The starting design was a 79-residue helical minibinder modelled against a putative 2'-deoxynucleoside 5'-phosphate N-hydrolase 1 from Lactobacillaceae. All structures here, and all judgments of whether binding rose, fell or held, were computed rather than measured.

Target: MKFPMRIYFSGSIRGSEEDVKIYHKLIAALQNYGDVLTEHLGRHLLTAKGQSHFSDKFVHDRDIGWLKSSDLIVADTSIPSLGVGYELAYAEQLQIPAIVLNNPKHKNLSAMIKGSQYFNYHQYHNTSEAIEIINQEVPKYQKQIKR

Starting design: MSLKAIDKKLRAMRKRLRKLKRAARRDGSQEALEAYLLLIPEWIILAREGARAAEASGDPELFKRFYRRYSRPPREDDD

The binder's second helix lay along a target helix, with Glu34, Leu37 and Leu38 against the target's Phe58 and Pro41 over its Gly65 and Trp66. Farther along, the binder's Ile44 and Ile45 met the target's Ser69, and Arg48 formed a salt bridge with its Asp71. The third helix covered the target's N-terminus. Each new design was built on, and compared with, the best so far: the working design.

## Design 1: Ile44Leu/Arg68Lys/Ser71Gly

The predicted effect of Ile44Leu/Arg68Lys/Ser71Gly on binding was neutral. Leucine, the same size as isoleucine, still lay against the target's Arg6 and Ser69. Position 68 made no lasting contact either way, and Gly71 only grazed the target's Phe3, where serine had packed. The starting design stayed.

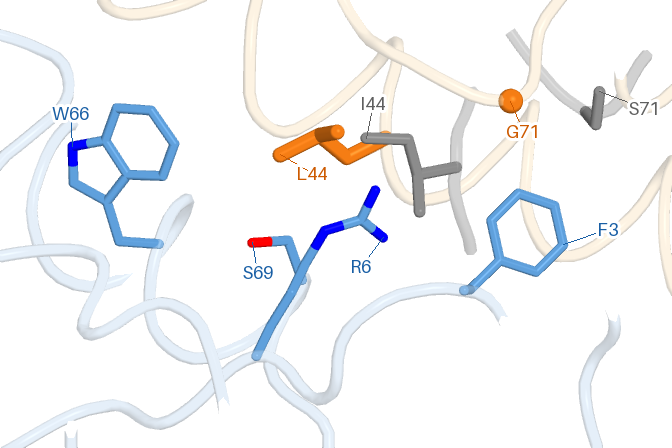
Ile44Leu and Ser71Gly near the target's Phe3, Arg6, Trp66 and Ser69, with old side chains gray, new ones orange and target residues blue. These views use one predicted model apiece and draw its polar contacts as dashes; a bond that most other predictions lack is treated as absent in the text.

## Design 2: Ile45Ser/Tyr67Asp

With Ile45Ser/Tyr67Asp, the modelled complex appeared far less stable, and the pair was dropped. Ser45 lost isoleucine's contact with the target's Lys68 and Ser69. Tyr67 had covered the target's Met1, Lys2 and Phe3 and hydrogen-bonded to the Lys2 backbone, whereas aspartate merely brushed Phe3. Both sites probably suffered from exchanging a large nonpolar surface for a small polar group.

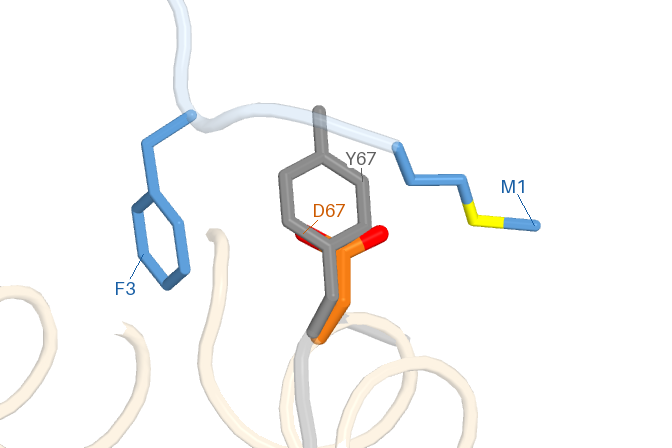
Tyr67Asp beside the target's Met1 and Phe3, with the old binder laid onto the new pose.

## Design 3: Arg48Lys/Phe63Tyr

Arg48Lys/Phe63Tyr was predicted to enhance affinity and became the working design. Lys48 gave up arginine's packing on the target's Phe3 and Arg6, but kept the salt bridge to Asp71 and moved its backbone hydrogen bond from Pro4 to Ser69. Phe63 had hardly reached the target's Met1; tyrosine, with its added hydroxyl, hydrogen-bonded to that residue's backbone and rested on Phe3. Either substitution could have supplied the gain.

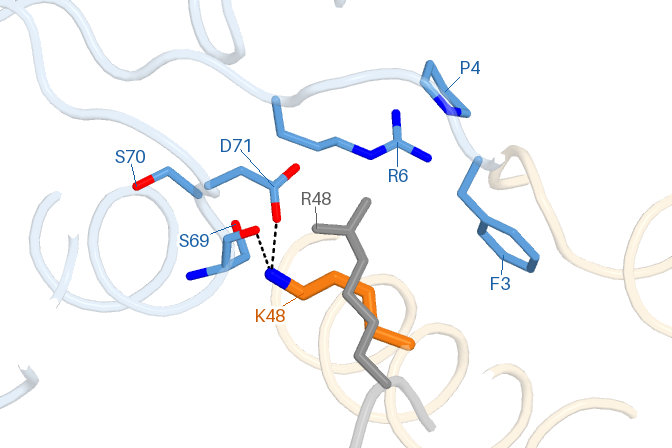
Arg48Lys among the target's Phe3, Pro4, Arg6, Ser69, Ser70 and Asp71.

## Design 4: Gln30His/Pro41Trp

Set against the working design, Gln30His/Pro41Trp was far inferior in predicted binding and was discarded. No reliable pose emerged, so the new contacts are unknown. Gln30 had touched the target's Phe54, and Pro41 its Gly65 and Trp66. Glycine lets a partner helix approach closely, and tryptophan may not have fitted that space.

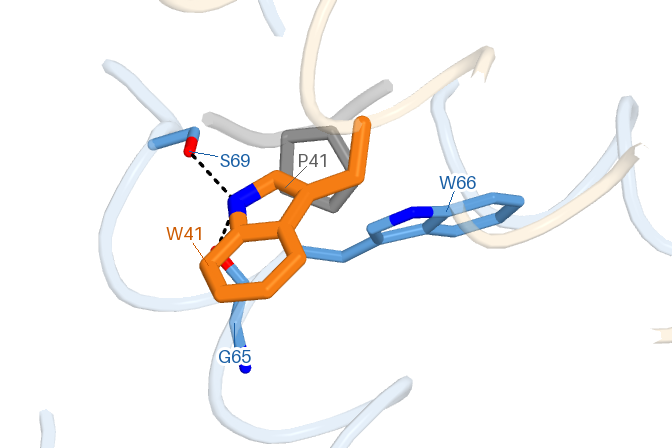
Pro41Trp with the target's Gly65, Trp66 and Ser69.

## Design 5: Ile40Thr/Tyr70His

Computationally, Ile40Thr/Tyr70His bound more favorably, and both substitutions were carried forward. Neither site explains why: threonine met the target's Trp66 as isoleucine had, and position 70 still only skimmed its Phe3. Elsewhere, the binder's Arg25 and Tyr36 gained contact with the target's Leu45, and Leu33 with its Leu46, which may have helped.

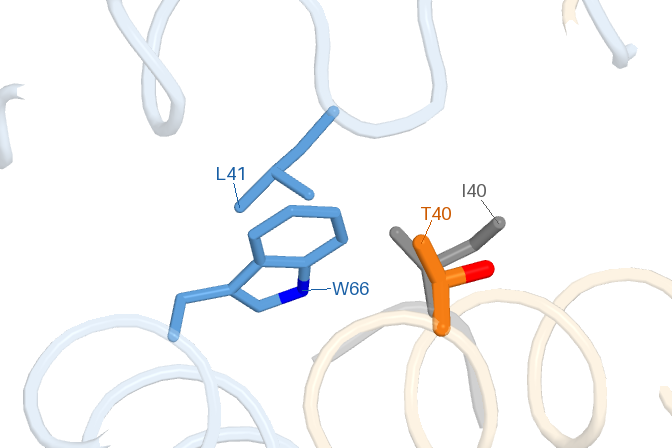
Ile40Thr next to the target's Leu41 and Trp66.

## Design 6: Glu34Val/Ala51Thr

The computed binding outlook for Glu34Val/Ala51Thr was strongly negative, and the working design stood. Val34 still touched the target's Phe54 and Phe58, and Thr51 its Phe3, but the binder's Arg25 and Leu33 lost their hold on the target's Leu45 region. Both new residues branch at the beta carbon, which helices tolerate poorly, so subtle strain is one possibility.

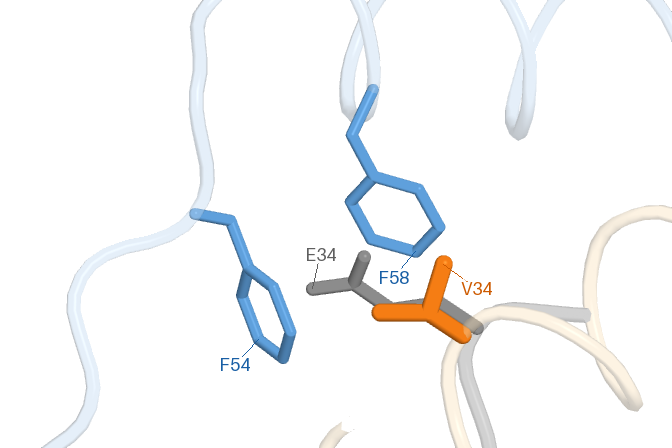
Glu34Val against the target's Phe54 and Phe58.

## Design 7: Gln30Asn/Ser71Gly

Carrying Gln30Asn/Ser71Gly, the complex appeared less stable in the model, so neither was kept. The shorter Asn30 lost glutamine's hydrogen bond to the target's Ser52 and its contact with Phe54. Gly71 lost serine's backbone hydrogen bond to the target's Arg6 and loosened from Phe3. Glycine had been tolerated in design 1, before that bond formed, so its cost may depend on context.

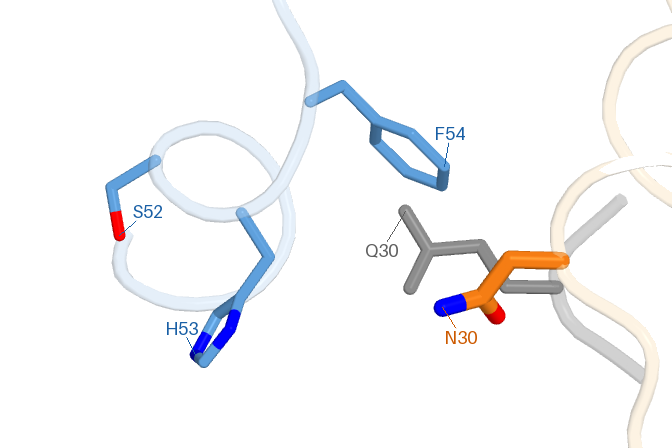
Gln30Asn near the target's Ser52, His53 and Phe54.

## Design 8: Leu37Phe/Phe66Met

Leu37Phe/Phe66Met was predicted to lower affinity and was set aside. Phe37 kept leucine's contacts with the target's Leu41, Phe58, Arg62 and Trp66, so the extra bulk found no new partner. Met66 scarcely reached the target's Phe3, where an aromatic ring had packed. The binder's Arg25 and Leu33 also left the target's Leu45, leaving several possible causes.

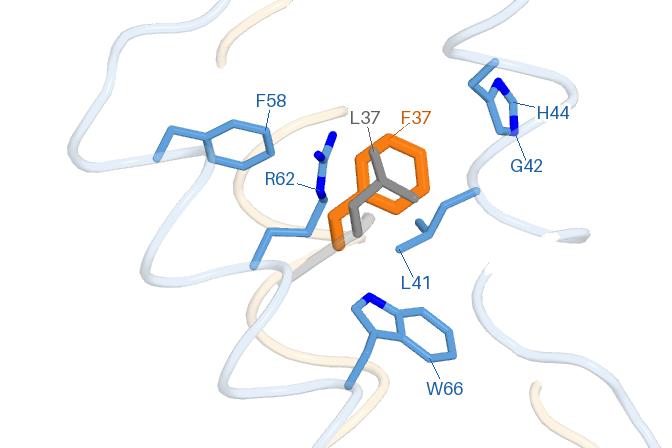
Leu37Phe among the target's Leu41, Gly42, His44, Phe58, Arg62 and Trp66.

## Design 9: Glu34Asn/Arg72Met

Predicted binding for Glu34Asn/Arg72Met fell far below that of the working design, which was retained. Glutamate had spanned the target's Phe54 and Phe58, probably using its methylene groups, while the shorter asparagine reached only Phe58. Met72 added just a glancing touch on the target's Pro4, and contacts around its Leu45 were lost again.

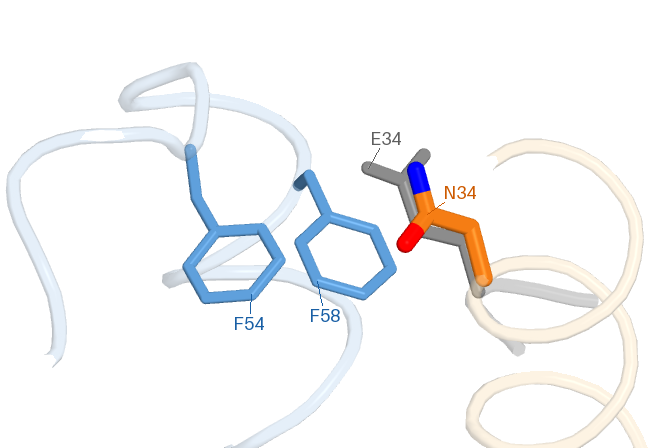
Glu34Asn beside the target's Phe54 and Phe58.

## Design 10: Pro41Ala/Lys48Leu/Arg72Met

In the calculations, Pro41Ala/Lys48Leu/Arg72Met bound much less favorably and was rejected. It gave no trustworthy pose. Leucine cannot replace Lys48's salt bridge to the target's Asp71 or its hydrogen bonds to the Ser69 and Ser70 backbones. That is a plausible cause, although Pro41, over the target's Gly65, and the noncontacting Arg72 changed too.

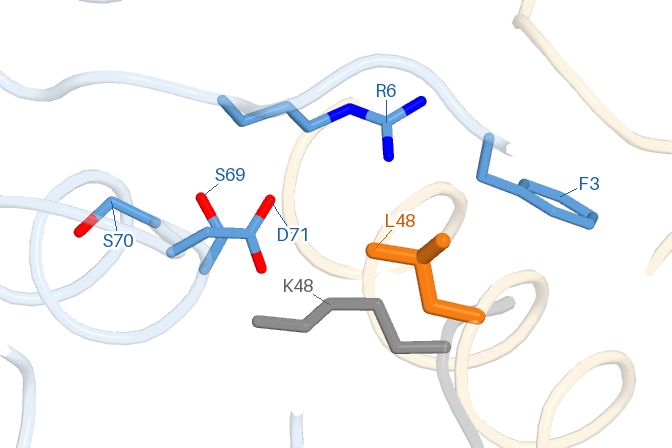
Lys48Leu with the target's Phe3, Arg6, Ser69, Ser70 and Asp71, the variant laid onto the earlier design's pose.

## Design 11: Arg25Leu/Glu34Asp/Lys64Asn

For Arg25Leu/Glu34Asp/Lys64Asn, the predicted outlook was sharply negative, and nothing was kept. Leu25 lost arginine's contact with the target's Leu45, while Asn64 stayed on its Met1. Asp34 preserved the negative charge yet lost the target's Phe54, suggesting that charge alone could not stand in for glutamate's longer, unbranched shape.

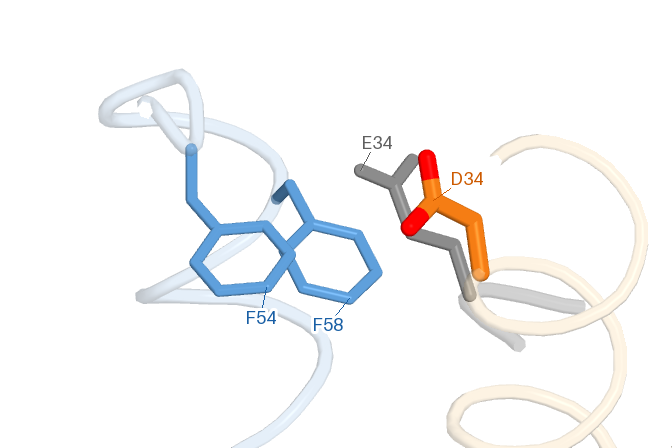
Glu34Asp near the target's Phe54 and Phe58.

## Design 12: Leu37Tyr/Tyr63Pro

The modelled complex carrying Leu37Tyr/Tyr63Pro looked less stable, and the pair was dropped. Tyr37 stayed against the target's Phe58, Arg62 and Trp66 but lost Leu41 and the backbone hydrogen bond to Trp66. Pro63 gave up tyrosine's hold on the target's Met1 and Phe3, and may also have disturbed the binder's third helix.

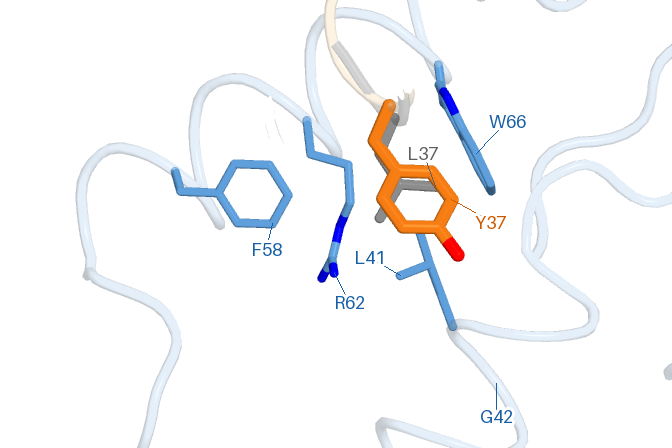
Leu37Tyr among the target's Leu41, Gly42, Phe58, Arg62 and Trp66.

## Design 13: Ala24Ser/Pro41Val/Ile44Val

Ala24Ser/Pro41Val/Ile44Val was predicted to reduce affinity greatly and went no further. Val41 still covered the target's Gly65 and Trp66, but Val44, a carbon shorter than isoleucine, no longer reached its Ser69. Ser24 lost a faint contact with the target's Leu45. Together, these changes may have spoiled a close fit between the helices.

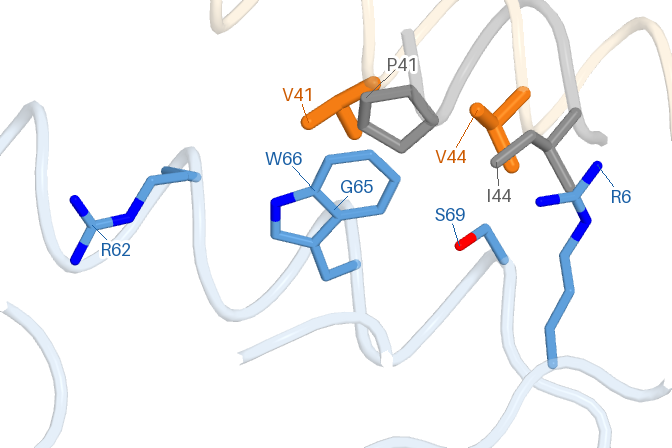
Ile44Val and Pro41Val facing the target's Arg6, Arg62, Gly65, Trp66 and Ser69.

## Design 14: Leu38Pro/Ala51Leu

Compared with the working design, Leu38Pro/Ala51Leu showed far poorer modelled binding and was discarded. Pro38 lost leucine's packing on the target's Phe58, Asp61 and Arg62, and the whole pose shifted. Leu51 remained on the target's Phe3. A second proline so near the binder's Pro41 could have distorted the helix, though added bulk at 51 may also have displaced it.

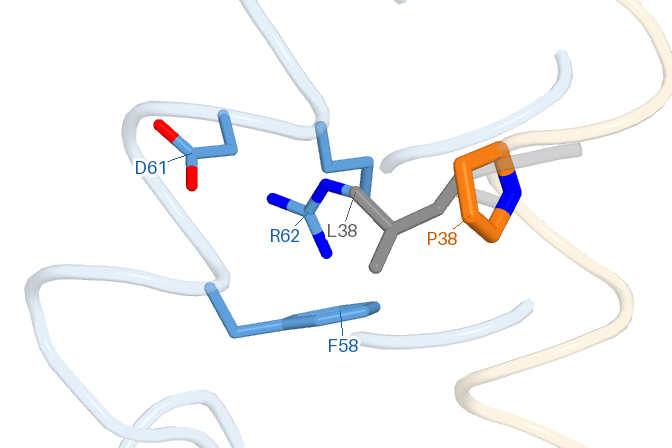
Leu38Pro opposite the target's Phe58, Asp61 and Arg62.

## Design 15: Ile44Ala/Phe66Tyr

By computation, Ile44Ala/Phe66Tyr bound far less favorably, leaving the working design in place. Ala44 kept the target's Trp66 and made a backbone hydrogen bond to its Arg6, but no longer packed on Arg6 or Ser69. Tyr66 lost contact with the target's Phe3. As with valine, a smaller residue at 44 probably left space unfilled.

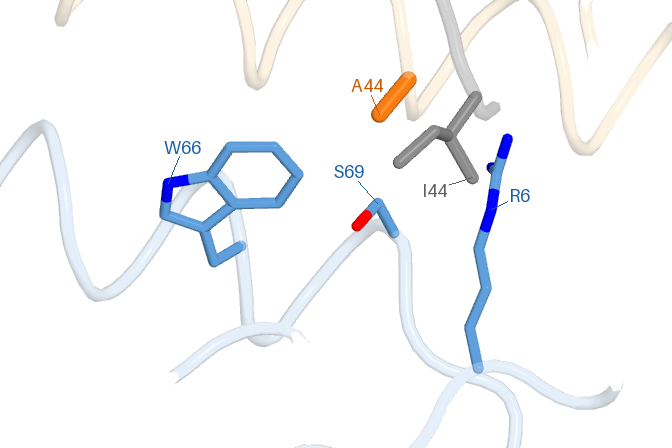
Ile44Ala near the target's Arg6, Trp66 and Ser69.

## Design 16: Gly28Ala/Pro41Ala

The modelled outlook for Gly28Ala/Pro41Ala was markedly negative, and neither was adopted. The contacts offer no explanation: Ala41 still met the target's Gly65 and Trp66, and position 28 remained off the interface. Proline may set the shape of the binder's helix, and glycine may permit its loop to turn, so either loss could have mattered.

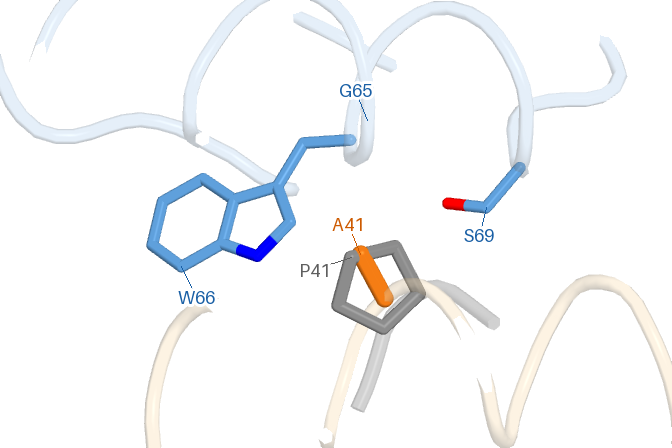
Pro41Ala over the target's Gly65, Trp66 and Ser69.

## Design 17: Tyr36Phe/Leu62Ile/Glu76Ile

With Tyr36Phe/Leu62Ile/Glu76Ile, the predicted complex appeared more stable, and this became the working design. Positions 36 and 76 both left the target's Leu45, Ile76 just brushed its His40, and position 62 stayed off the interface. Meanwhile, the binder's Pro73 and Arg75 settled against the target's His40, with Arg75 hydrogen-bonding to it. This new grip by the tail may have outweighed the losses.

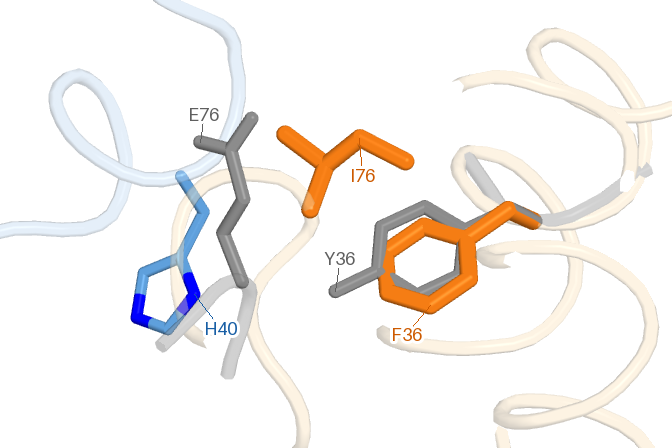
Glu76Ile and Tyr36Phe with the target's His40, the old binder laid onto the new pose.

## Design 18: Leu33Ala/Leu38Phe/Ser71Ala

Leu33Ala/Leu38Phe/Ser71Ala was predicted to weaken affinity severely and was not kept. Phe38 and Ala71 retained their predecessors' contacts, and Ala33 lost only a light touch on the target's Phe54. However, the binder's Leu37 came off the target's Phe58, and Arg75 lost its hydrogen bond to the target's His40. The larger ring at 38 may have crowded its neighbors.

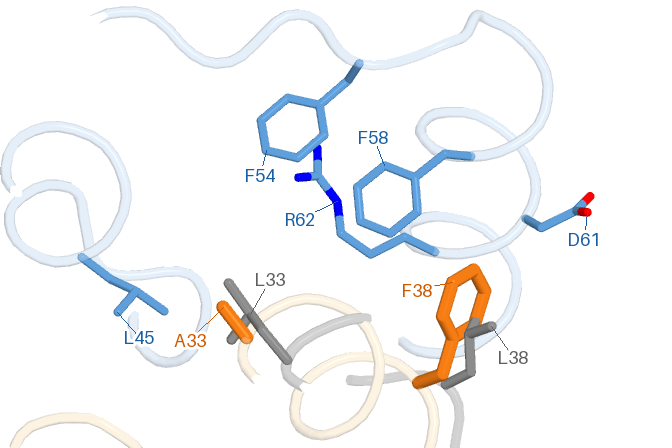
Leu38Phe and Leu33Ala with the target's Leu45, Phe54, Phe58, Asp61 and Arg62.

## Design 19: Gln30Asn/Ser71Tyr

Predicted binding for Gln30Asn/Ser71Tyr was about level with the working design, which stayed. Asn30 lost glutamine's hydrogen bond to the target's His53 backbone. Tyr71 kept both the packing on the target's Phe3 and the backbone bond to its Arg6. Unlike design 7, this one preserved those contacts, which may explain the different result.

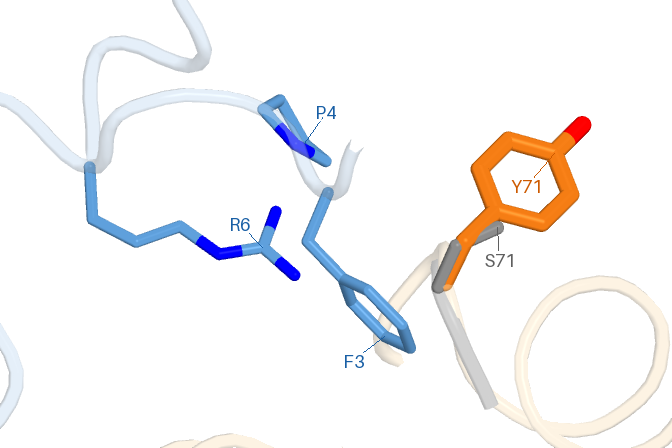
Ser71Tyr beside the target's Phe3, Pro4 and Arg6.

## What this target wants

The best design was design 17, with a confident modelled interface and far better predicted binding than the start. It carried Tyr36Phe/Ile40Thr/Arg48Lys/Leu62Ile/Phe63Tyr/Tyr70His/Glu76Ile.

Final design: MSLKAIDKKLRAMRKRLRKLKRAARRDGSQEALEAFLLLTPEWIILAKEGARAAEASGDPEIYKRFYRRHSRPPRIDDD

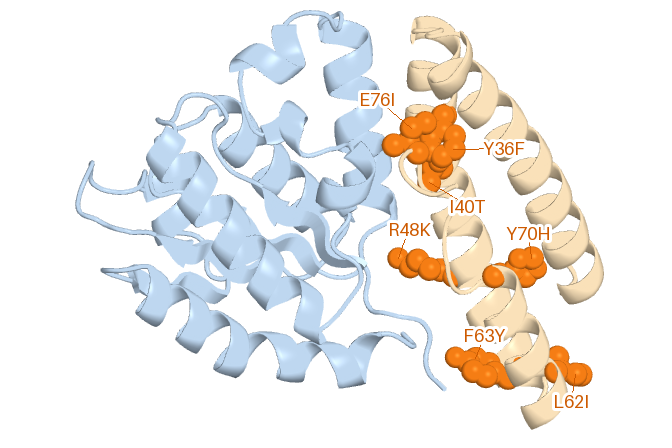
The whole final complex, with the target pale blue, the binder pale orange and side chains that differ from the start as orange spheres.

Because substitutions came in groups, preferences at single positions remain inferences. Along the binder's second helix, the predictions favor Glu34, Leu37 and Leu38 around the target's Phe58, and Pro41 over its Gly65 and Trp66. They favor isoleucine-sized aliphatic residues at 44 and 45, a small Ala51, and a positive charge at 48 for the target's Asp71.

Around the target's Met1 and Phe3, the predictions favor aromatic binder residues: Tyr63, Phe66 and Tyr67. Position 71 accepted serine or tyrosine, each with a backbone bond to the target's Arg6, and the tail's Pro73 and Arg75 appear useful against its His40.

The predictions discourage replacing the binder's Glu34 or Pro41, putting aromatic rings at 37 or 38, shrinking 44 or 45, removing the charge at 48, and adding prolines to the contact helices.